Scientist: The target is a DUF1801 domain-containing protein from Bacteroidota, and the chain here may be only one domain of it. The binder is a 71-residue minibinder built from helices.
Target sequence: MKAIDEFYHRQPEPQRAYFLFLREFILGIDPLINESLKYGMPFFSVNGKMFCYLWFHKKYRLPYFGIVEGTLVCDDDFIAEKRARMKILLIESYDDLPLGKIQTTITALLPHYI
Starting binder: MSKKDLKILKKALKEFEEFLKKNSSNSIYDFVKEISKKISDELPKDLLVIAYEDEDPDLVLKILKELVEES

In silico complex, binder last:
Amino acid sequence: MKAIDEFYHRQPEPQRAYFLFLREFILGIDPLINESLKYGMPFFSVNGKMFCYLWFHKKYRLPYFGIVEGTLVCDDDFIAEKRARMKILLIESYDDLPLGKIQTTITALLPHYI
Amino acid sequence: MSKKDLKILKKALKEFEEFLKKNSSNSIYDFVKEISKKISDELPKDLLVIAYEDEDPDLVLKILKELVEES
């Protein structure tokens, strides 16, 4: 089993189902998007440049969608907290995933990487 | 990443490995937060923010090792 597949398999429920769904959703947005396990976290890249990732916020007990170049994001729902560049979108409901927002954000980001 | 930040991260990796060997209750949060304050490059800094908020020693090691190896 590849390291990235093992990462997803090891996640406890409900996080595992959630991460697996978002993984497939993000990869499906554009065939140029690749994934890898970097720094112990699932990162997504285009042209060898990491641009977003998935993680779990232990303090809020919520998964989140992270953007590496947070300065390119105009949506106020993305927050920096203590990050200097990155921004994150906290996902506050497993039943109402912000798929449209994620797709819009990624689509706007991709031209900066191609 | 700058040569200055790389030297800081190499030292931090060695010091963190020693920190874990002591089997103390010392704060992972405080240790890694102090390292992040010294780092100028934003990507390494933000990865360290993730690590100290999680307080996960295995995550800290993965981040430090991979940042050092990428240089």
What does the site look like?

Colleague: It is greasy in the middle and basic around it. The target offers Y39, M41, F43, M50, Y53, W55 and M86 as hydrophobic surface, with K38, K58, K82, R83 and R85 supplying positive charge. The starting binder meets it with helices 3 and 4. On helix 3, D46 hydrogen-bonds to the target's backbone at A84, R85 and M86, and I50 packs against M41 and Y53. On helix 4, several residues crowd around Y39. All of this, structures and binding outcomes alike, is estimated by computation from modelled interfaces; none of it has been measured.

Scientist: Then the starting binder is the template. The first variant has two changes, Y52→W and E70→L. The binder's Y52 only grazes K82, while E70 forms a salt bridge with K38 and both hydrogen-bonds to and packs against Y39. Would the pair be a step backward for this binder?

Colleague: Yes, predicted binding worsens, and the template stays as it is. W52 now packs against K82, but L70 keeps only a light touch on Y39. Leucine has no charge to offer K38, which is a likely reason, though the two changes aren't separated here.

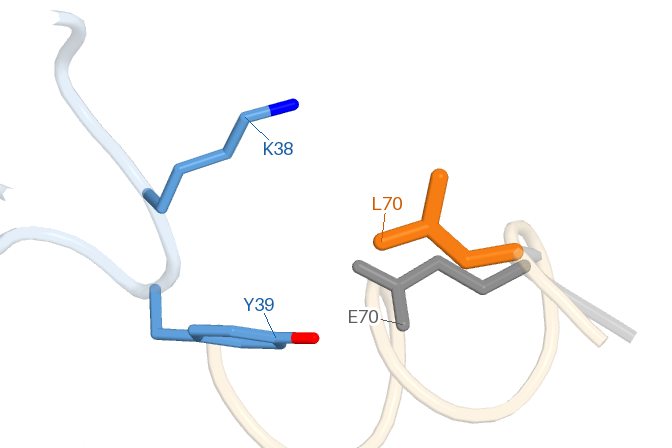
Close-up of E70→L beside target residues K38 and Y39, with the old side chain in gray, the new one in orange and the target's residues in blue. Throughout, dashed lines are the polar contacts of just the one model drawn; the description keeps to bonds found in a majority of the models.

Scientist: Next, E42→D with D54→W. E42 packs on A84 and R85 and has a salt bridge with R85. D54 hydrogen-bonds to W55 through its side chain and to K58 through its backbone. Is this variant a help, a hindrance, or neither for binding the target?

Colleague: Neither, really; predicted binding is about the same, so neither change is kept. D42 holds all of E42's contacts. W54 packs on W55, F56 and K58, and its side chain hydrogen-bonds to the backbone of F56, but V49 loses its packing on K82. Perhaps the new aromatic contact only offsets what goes missing.

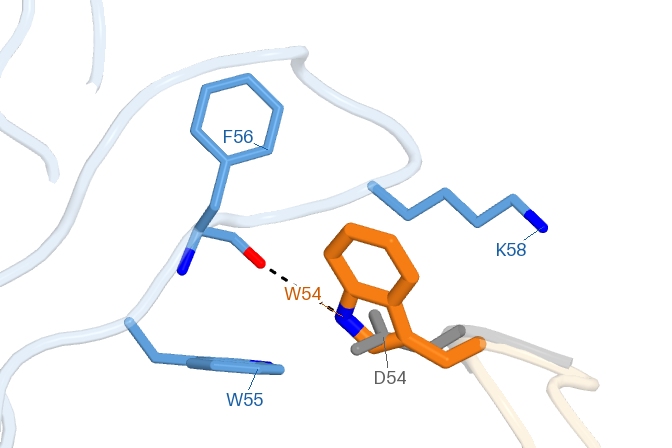
Close-up of D54→W beside target residues W55, F56 and K58.

Scientist: Now E53→Y and K62→I. E53 barely reaches K82, and K62 lies against Y39 and G40. Would you expect this variant to destabilise the binder–target complex?

Colleague: No, the complex is predicted to be more stable, and both changes go into the template. Y53 packs on E81. I62 keeps Y39 but gives up G40. An uncharged isoleucine may simply suit the aromatic Y39 better than a lysine does, though the two changes share the credit.

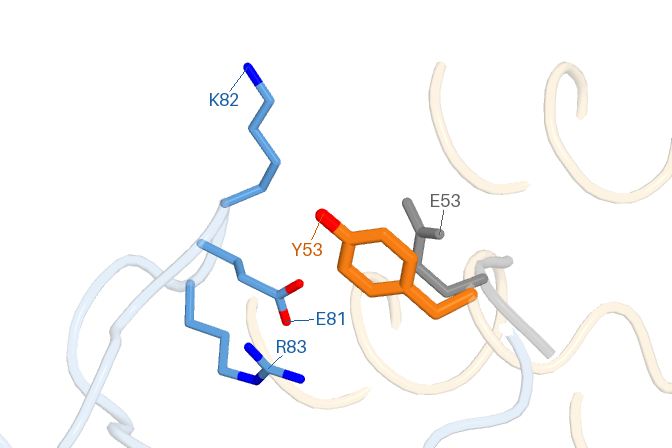
Close-up of E53→Y beside target residues E81, K82 and R83.

Scientist: From that new template, four changes: D46→M, I50→L, E55→D and I63→M. D46 packs on R83, A84 and M86 and holds the backbone of A84, R85 and M86. I50 packs on M41 and Y53, I63 on Y39, and E55 hardly meets K58. In which direction does predicted affinity shift?

Colleague: Downward, and by a lot, so the template is unchanged. The model can't settle on a reliable placement for this variant, which leaves no new contacts to read. Methionine can't replace an acid's hydrogen bonds, and that may matter most, but four changes at once hide the culprit.

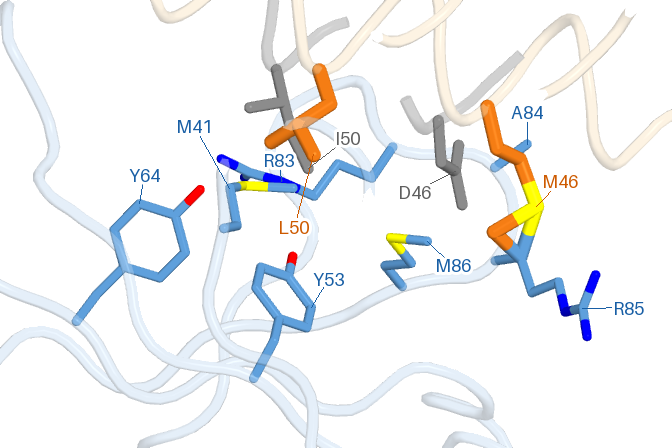
Close-up of D46→M and I50→L beside target residues M41, Y53, Y64, R83, A84, R85 and M86.

Scientist: And E42→L, L47→I, E55→D and E70→H together? E42 has its packing on A84 and R85 plus the salt bridge with R85, L47 packs on Y39, E55 grazes K58, and E70 still has its salt bridge with K38 and its contacts with Y39. A step backward?

Colleague: Yes, predicted binding is much worse, and none of the four is kept. Again the complex has no trustworthy modelled arrangement. The variant removes acids facing both R85 and K38, a plausible reason, though L47→I and E55→D could contribute too.

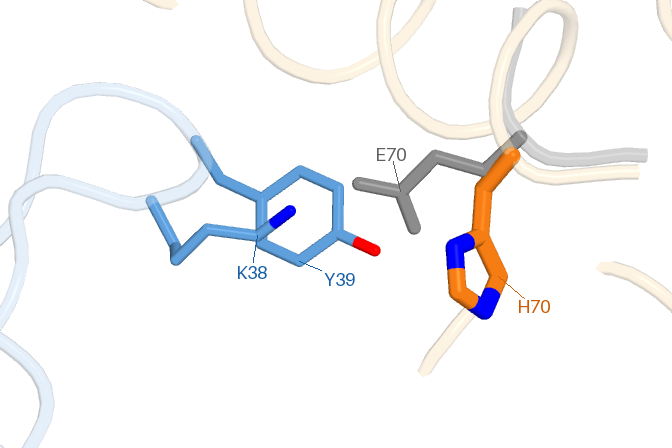
Close-up of E70→H, laid onto the earlier design's pose, beside target residues K38 and Y39.

Scientist: Another four: S40→E, L43→F, D54→S and E70→D. S40 has no lasting contact, and L43 just brushes M50 and M86. D54 bonds to W55 and, through its backbone, to K58. E70 has the salt bridge with K38 and the hydrogen bond and packing on Y39. A help, a hindrance, or neither?

Colleague: A help, by prediction, and all four join the template. F43 packs on Y39, M50, V68 and M86. D70 keeps the salt bridge and the hydrogen bond but not the packing, S54 only skims K58, and E40 still touches nothing. Elsewhere, L59 gains G40 and E66 gains a salt bridge with K38. The larger, aromatic F43 probably suits this greasy patch, but its share of the gain isn't isolated.

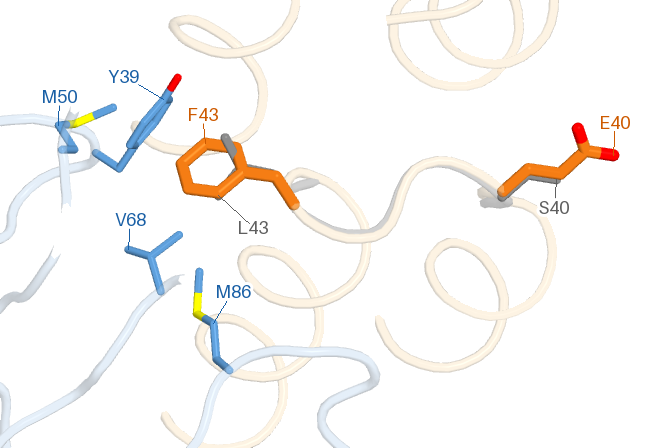
Close-up of L43→F and S40→E beside target residues Y39, M50, V68 and M86.

Scientist: On this template, take F43→L, L47→V, L59→T and E66→L. F43 has the four contacts you just listed, L47 packs on Y39 and M86, and L59 on G40 and W55. E66 pairs with K38, packs on Y39 and hydrogen-bonds to that residue's backbone. Is the complex likely destabilised?

Colleague: Yes, strongly so in the predictions, and the template stands. No dependable pose emerges. The variant trims three hydrophobic side chains and removes an acid near K38, so a loss of both packing and charge pairing is a fair guess.

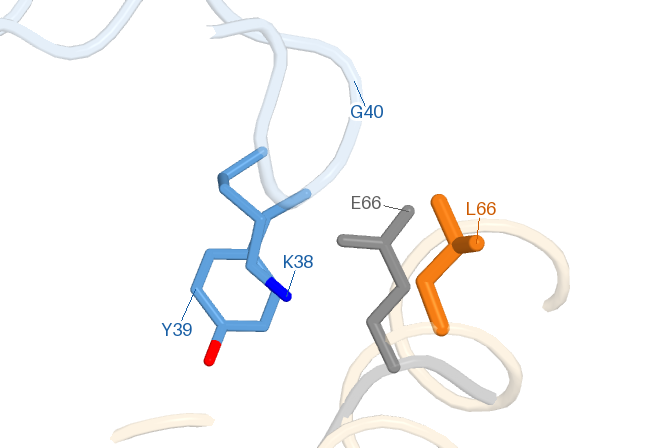
Close-up of E66→L, laid onto the earlier design's pose, beside target residues K38, Y39 and G40.

Scientist: Then E42→Q, S54→E, L59→M and E66→Q. E42 now packs on A84 and R85 without a salt bridge, S54 grazes K58, and L59 and E66 are as before. Which way does affinity move?

Colleague: Downward, plainly, in the predictions; nothing is carried forward. Q42 packs just as E42 did. E54 gains packing on W55, a side-chain hydrogen bond to it and a backbone one to K58. M59 swaps G40 for M41. Q66 keeps Y39 but loses the salt bridge with K38, and I63 loses its packing on Y39. Neutral glutamine can't pair with lysine's charge, which may outweigh the gains.

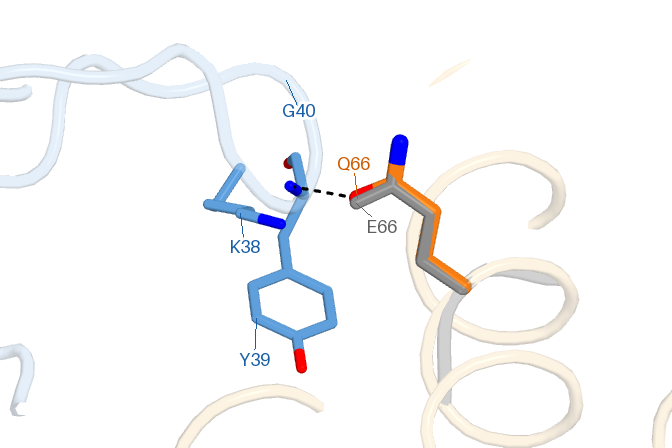
Close-up of E66→Q beside target residues K38, Y39 and G40.

Scientist: What about N26→E and L59→H? N26 has no steady contact with the target, and L59 packs on G40 and W55. A step backward?

Colleague: No, more like standing still: predicted binding is about the same, and the template keeps N26 and L59. H59 packs on M41 and W55, and its side chain hydrogen-bonds to the backbone of Y39. S54 gains a backbone hydrogen bond to K58, while E26 touches nothing. Histidine's ring can both pack and hydrogen-bond, which may be why it is tolerated here.

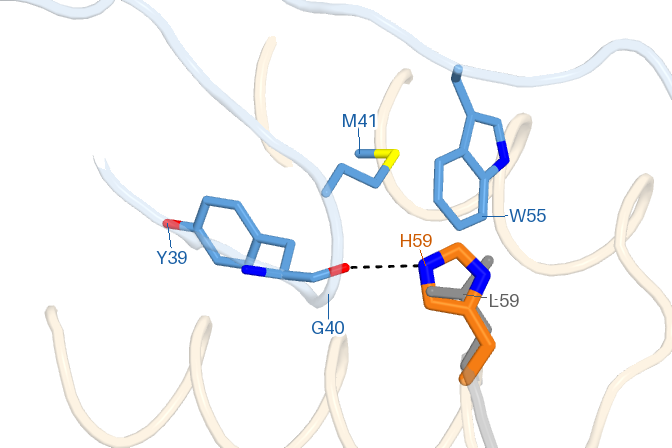
Close-up of L59→H beside target residues Y39, G40, M41 and W55.

Scientist: Try K21→E with K33→Y. Neither lysine has a steady contact in this template. A help, a hindrance, or neither?

Colleague: A hindrance, by prediction, so both lysines stay. Y33 packs on K82, as do Y52 and Y53, and Y53's side chain also hydrogen-bonds to the backbone of K82. E21 remains clear of the target. The contacts improve while the predicted binding falls, so they don't explain this result.

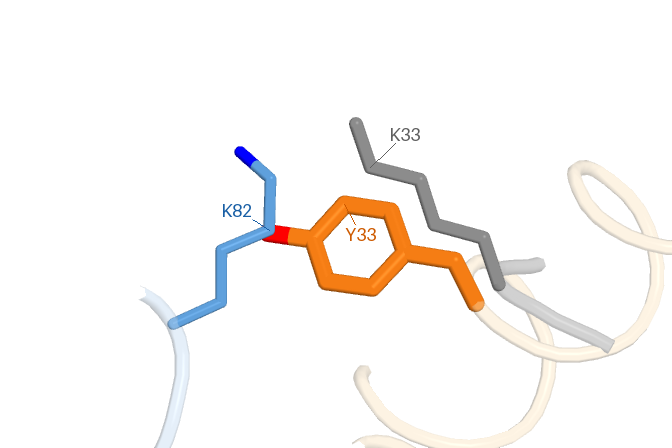
Close-up of K33→Y beside target residue K82.

Scientist: Next come E42→K, Y52→V, I63→L and E66→D. E42 packs on A84 and R85, Y52 grazes K82, I63 packs on Y39, and E66 has its salt bridge with K38 and its hold on Y39. Would this destabilise the complex?

Colleague: Yes, and severely, according to the predictions; the template is untouched. K42 still packs on A84 and R85, V52 reaches nothing, and L63 only brushes Y39. D66 keeps its contacts with Y39 but loses K38. E55 does gain a salt bridge with K58. One likely problem is K42, which brings a positive charge up to R85.

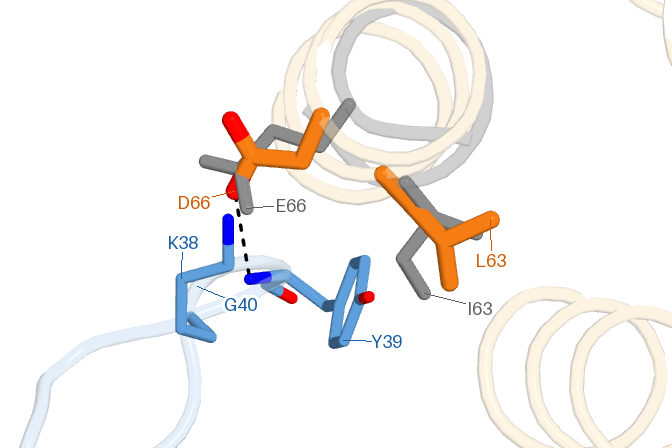
Close-up of E66→D and I63→L beside target residues K38, Y39 and G40.

Scientist: And F43→H, D46→T, I50→L and L67→H? F43 fills the patch of Y39, M50, V68 and M86. D46 has its packing and backbone hydrogen bonds around A84 to M86, I50 packs on M41 and Y53, and L67 on Y39. Which direction?

Colleague: Steeply downward in predicted affinity, and the template doesn't move. The modelling finds no convincing pose. Two hydrophobic residues become polar and D46 loses its charge, any of which could hurt; the variant can't say which does.

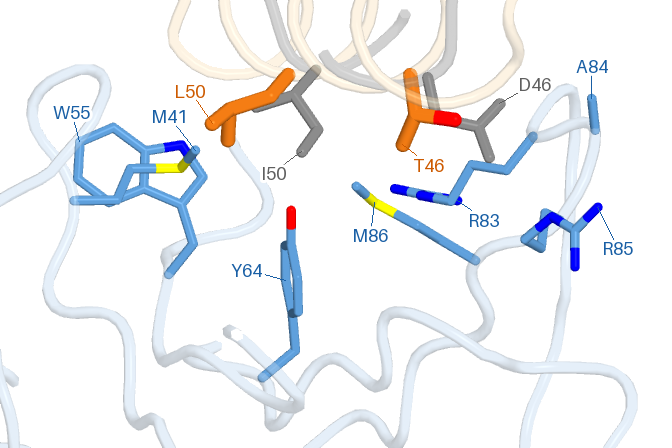
Close-up of I50→L and D46→T, laid onto the earlier design's pose, beside target residues M41, W55, Y64, R83, A84, R85 and M86.

Scientist: K33→Y comes up again, this time with P57→G. Neither K33 nor P57 has a steady contact with the target. Is that a step backward?

Colleague: Yes, a large one by prediction, and neither change is adopted. The complex can't be placed with confidence. Contacts can't explain it, since neither original residue has any. Glycine is far more flexible than proline, so helix 4 may lose some rigidity, but that is only a guess.

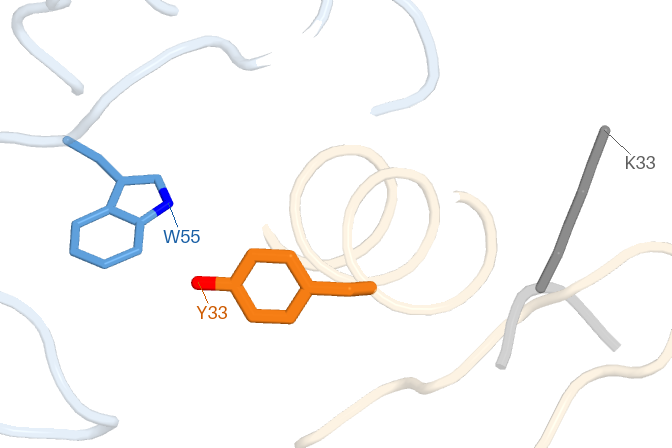
Close-up of K33→Y, laid onto the earlier design's pose, beside target residue W55.

Scientist: Two changes now: L47→Y and E66→D. L47 packs on Y39 and M86, and E66 has its salt bridge with K38 and its contacts with Y39. Help, hindrance, or neither?

Colleague: A hindrance, and a big one in the predictions, so L47 and E66 remain. Y47 packs on the target's Y39, M41, F43 and M86. D66 keeps Y39 but not K38, while the binder's own F43 loses M50 and L59 loses G40. The bulkier tyrosine may be crowding its neighbours.

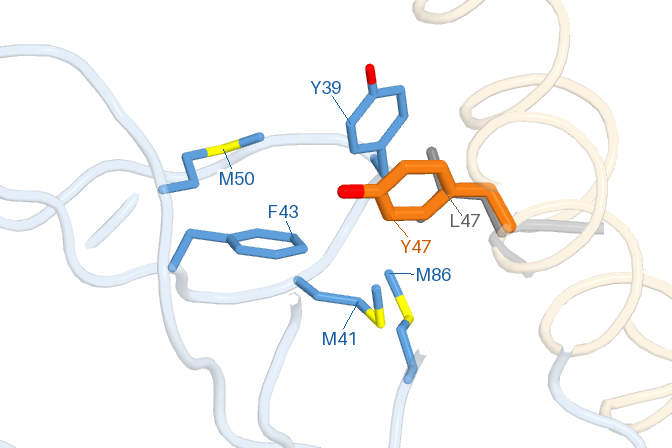
Close-up of L47→Y beside target residues Y39, M41, F43, M50 and M86.

Scientist: How about D46→E and L67→R? D46 packs on R83, A84 and M86 and hydrogen-bonds to the backbone of A84, R85 and M86; L67 packs on Y39. Would you expect a less stable complex?

Colleague: Yes, much less stable by prediction, and the template keeps both residues. No reliable pose comes out. Glutamate has the same charge as aspartate but is longer, so the length at 46 may matter. R67 also puts a charge where a greasy side chain was, so the cause stays open.

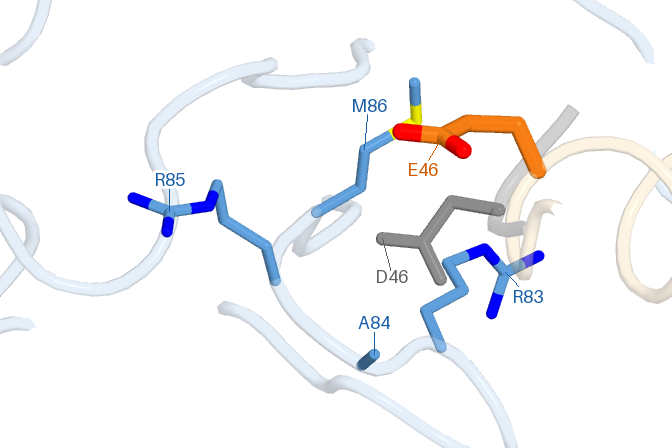
Close-up of D46→E, laid onto the earlier design's pose, beside target residues R83, A84, R85 and M86.

Scientist: Then I39→M, L47→M, Y53→E and L59→H. I39 has no steady contact, L47 packs on Y39 and M86, Y53 lightly touches K58, E81, K82 and R83, and L59 packs on G40 and W55. Which way?

Colleague: Downward, plainly, in predicted affinity; the template holds. M47 adds M41 to its contacts, and H59 packs on M41 and W55 and hydrogen-bonds to the backbone of Y39. Y29 gains a hydrogen bond to K82, and S54 a backbone one to K58. E53 pairs with R83 but sits near E81, and I63 loses Y39. Repulsion between E53 and E81 is one possible cost.

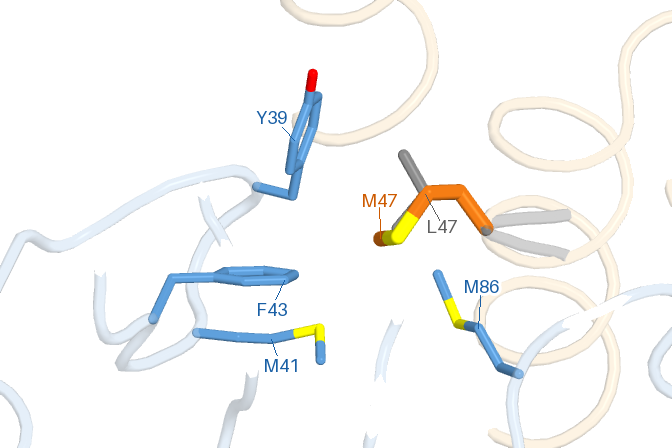
Close-up of L47→M beside target residues Y39, M41, F43 and M86.

Scientist: E55→L and I62→M next. E55 barely meets K58, and I62 packs on Y39. A step backward?

Colleague: Yes, predicted binding is far worse, and neither change is taken up. Yet L55 still grazes K58, M62 packs on both Y39 and G40, and S54 gains a side-chain hydrogen bond to W55. Nothing in these contacts accounts for so large a drop.

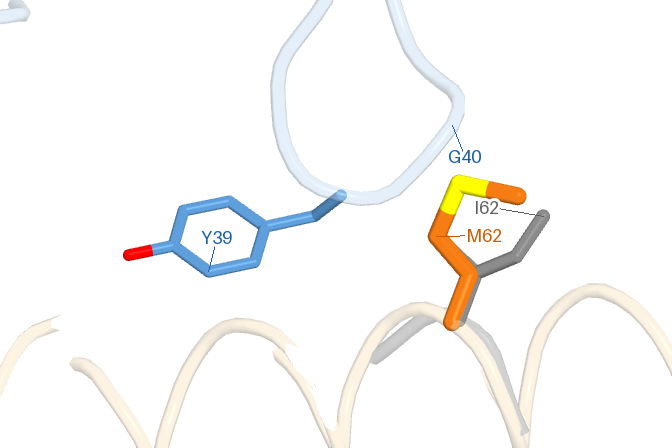
Close-up of I62→M beside target residues Y39 and G40.

Scientist: Now E42→P and F43→M. E42 packs on A84 and R85, and F43 on Y39, M50, V68 and M86. Help, hindrance, or neither?

Colleague: Neither; the predictions put it about level, so the template stays put. P42 packs on R85 alone, and M43 on the target's F43 and M86. Methionine is also hydrophobic, which may soften the exchange, though the lost contacts would suggest a worse result.

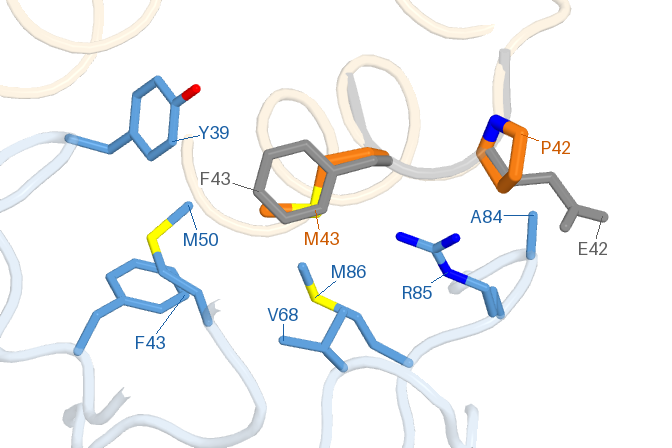
Close-up of F43→M and E42→P beside target residues Y39, F43, M50, V68, A84, R85 and M86.

Scientist: And E42→Q with D46→L? E42 packs on A84 and R85, and D46 has its packing and its hydrogen bonds to the backbone of A84, R85 and M86. Is the complex likely destabilised?

Colleague: Yes, heavily, by prediction, and both acids stay. No pose can be trusted. Leucine can't form the hydrogen bonds D46 makes, which is the likelier trouble, since Q42 kept its packing in an earlier variant.

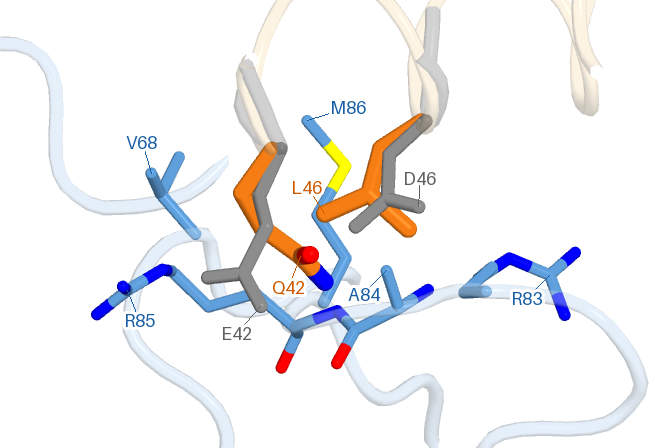
Close-up of D46→L and E42→Q, laid onto the earlier design's pose, beside target residues V68, R83, A84, R85 and M86.

Scientist: So which design is the best of them all?

Colleague: The template as it now stands, with S40→E, L43→F, E53→Y, D54→S, K62→I and E70→D relative to the start. It is predicted to bind far better than the starting binder.
Final binder: MSKKDLKILKKALKEFEEFLKKNSSNSIYDFVKEISKKIEDEFPKDLLVIAYYSEDPDLVLIILKELVEDS

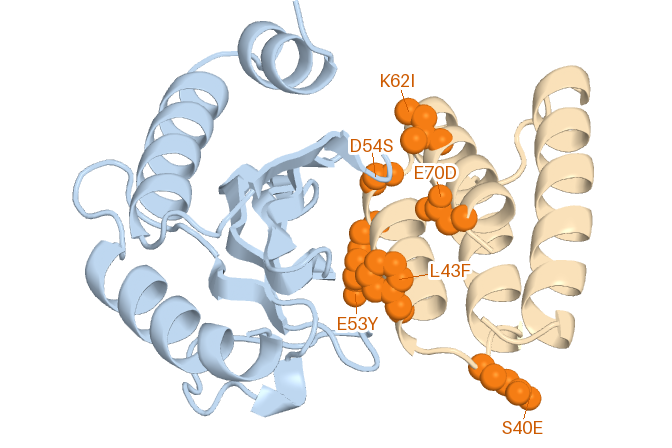
The whole final complex, with the target in pale blue, the binder in pale orange and the side chains that differ from the start as orange spheres.

Scientist: What does this target want from a binder, then?

Colleague: The predictions favor an aspartate at 46, reaching the backbone of A84, R85 and M86. Methionine, threonine, glutamate and leucine there all come with steep losses, though always beside other changes. Near K38 they favor acids: glutamate at 66, and aspartate or glutamate at 70. Position 42 is looser, since aspartate and proline appear in variants that hold level, but lysine facing R85 looks unwise.

For the greasy centre, keep phenylalanine at 43, with methionine a possible stand-in, and leucine at 47, where isoleucine, valine, tyrosine and methionine all sit in losing variants. Keep hydrophobic side chains at 50, 62, 63 and 67 as well. Position 59 suits leucine and may accept histidine.

Avoid swapping these acids for neutral or basic residues, and avoid polar or charged side chains at 67. Be wary of E55 and P57 too: they hardly touch the target, yet every variant that changes them is predicted to do far worse. And don't judge a change by added contacts alone, because K33→Y and L47→Y both gain them in variants predicted to bind less well.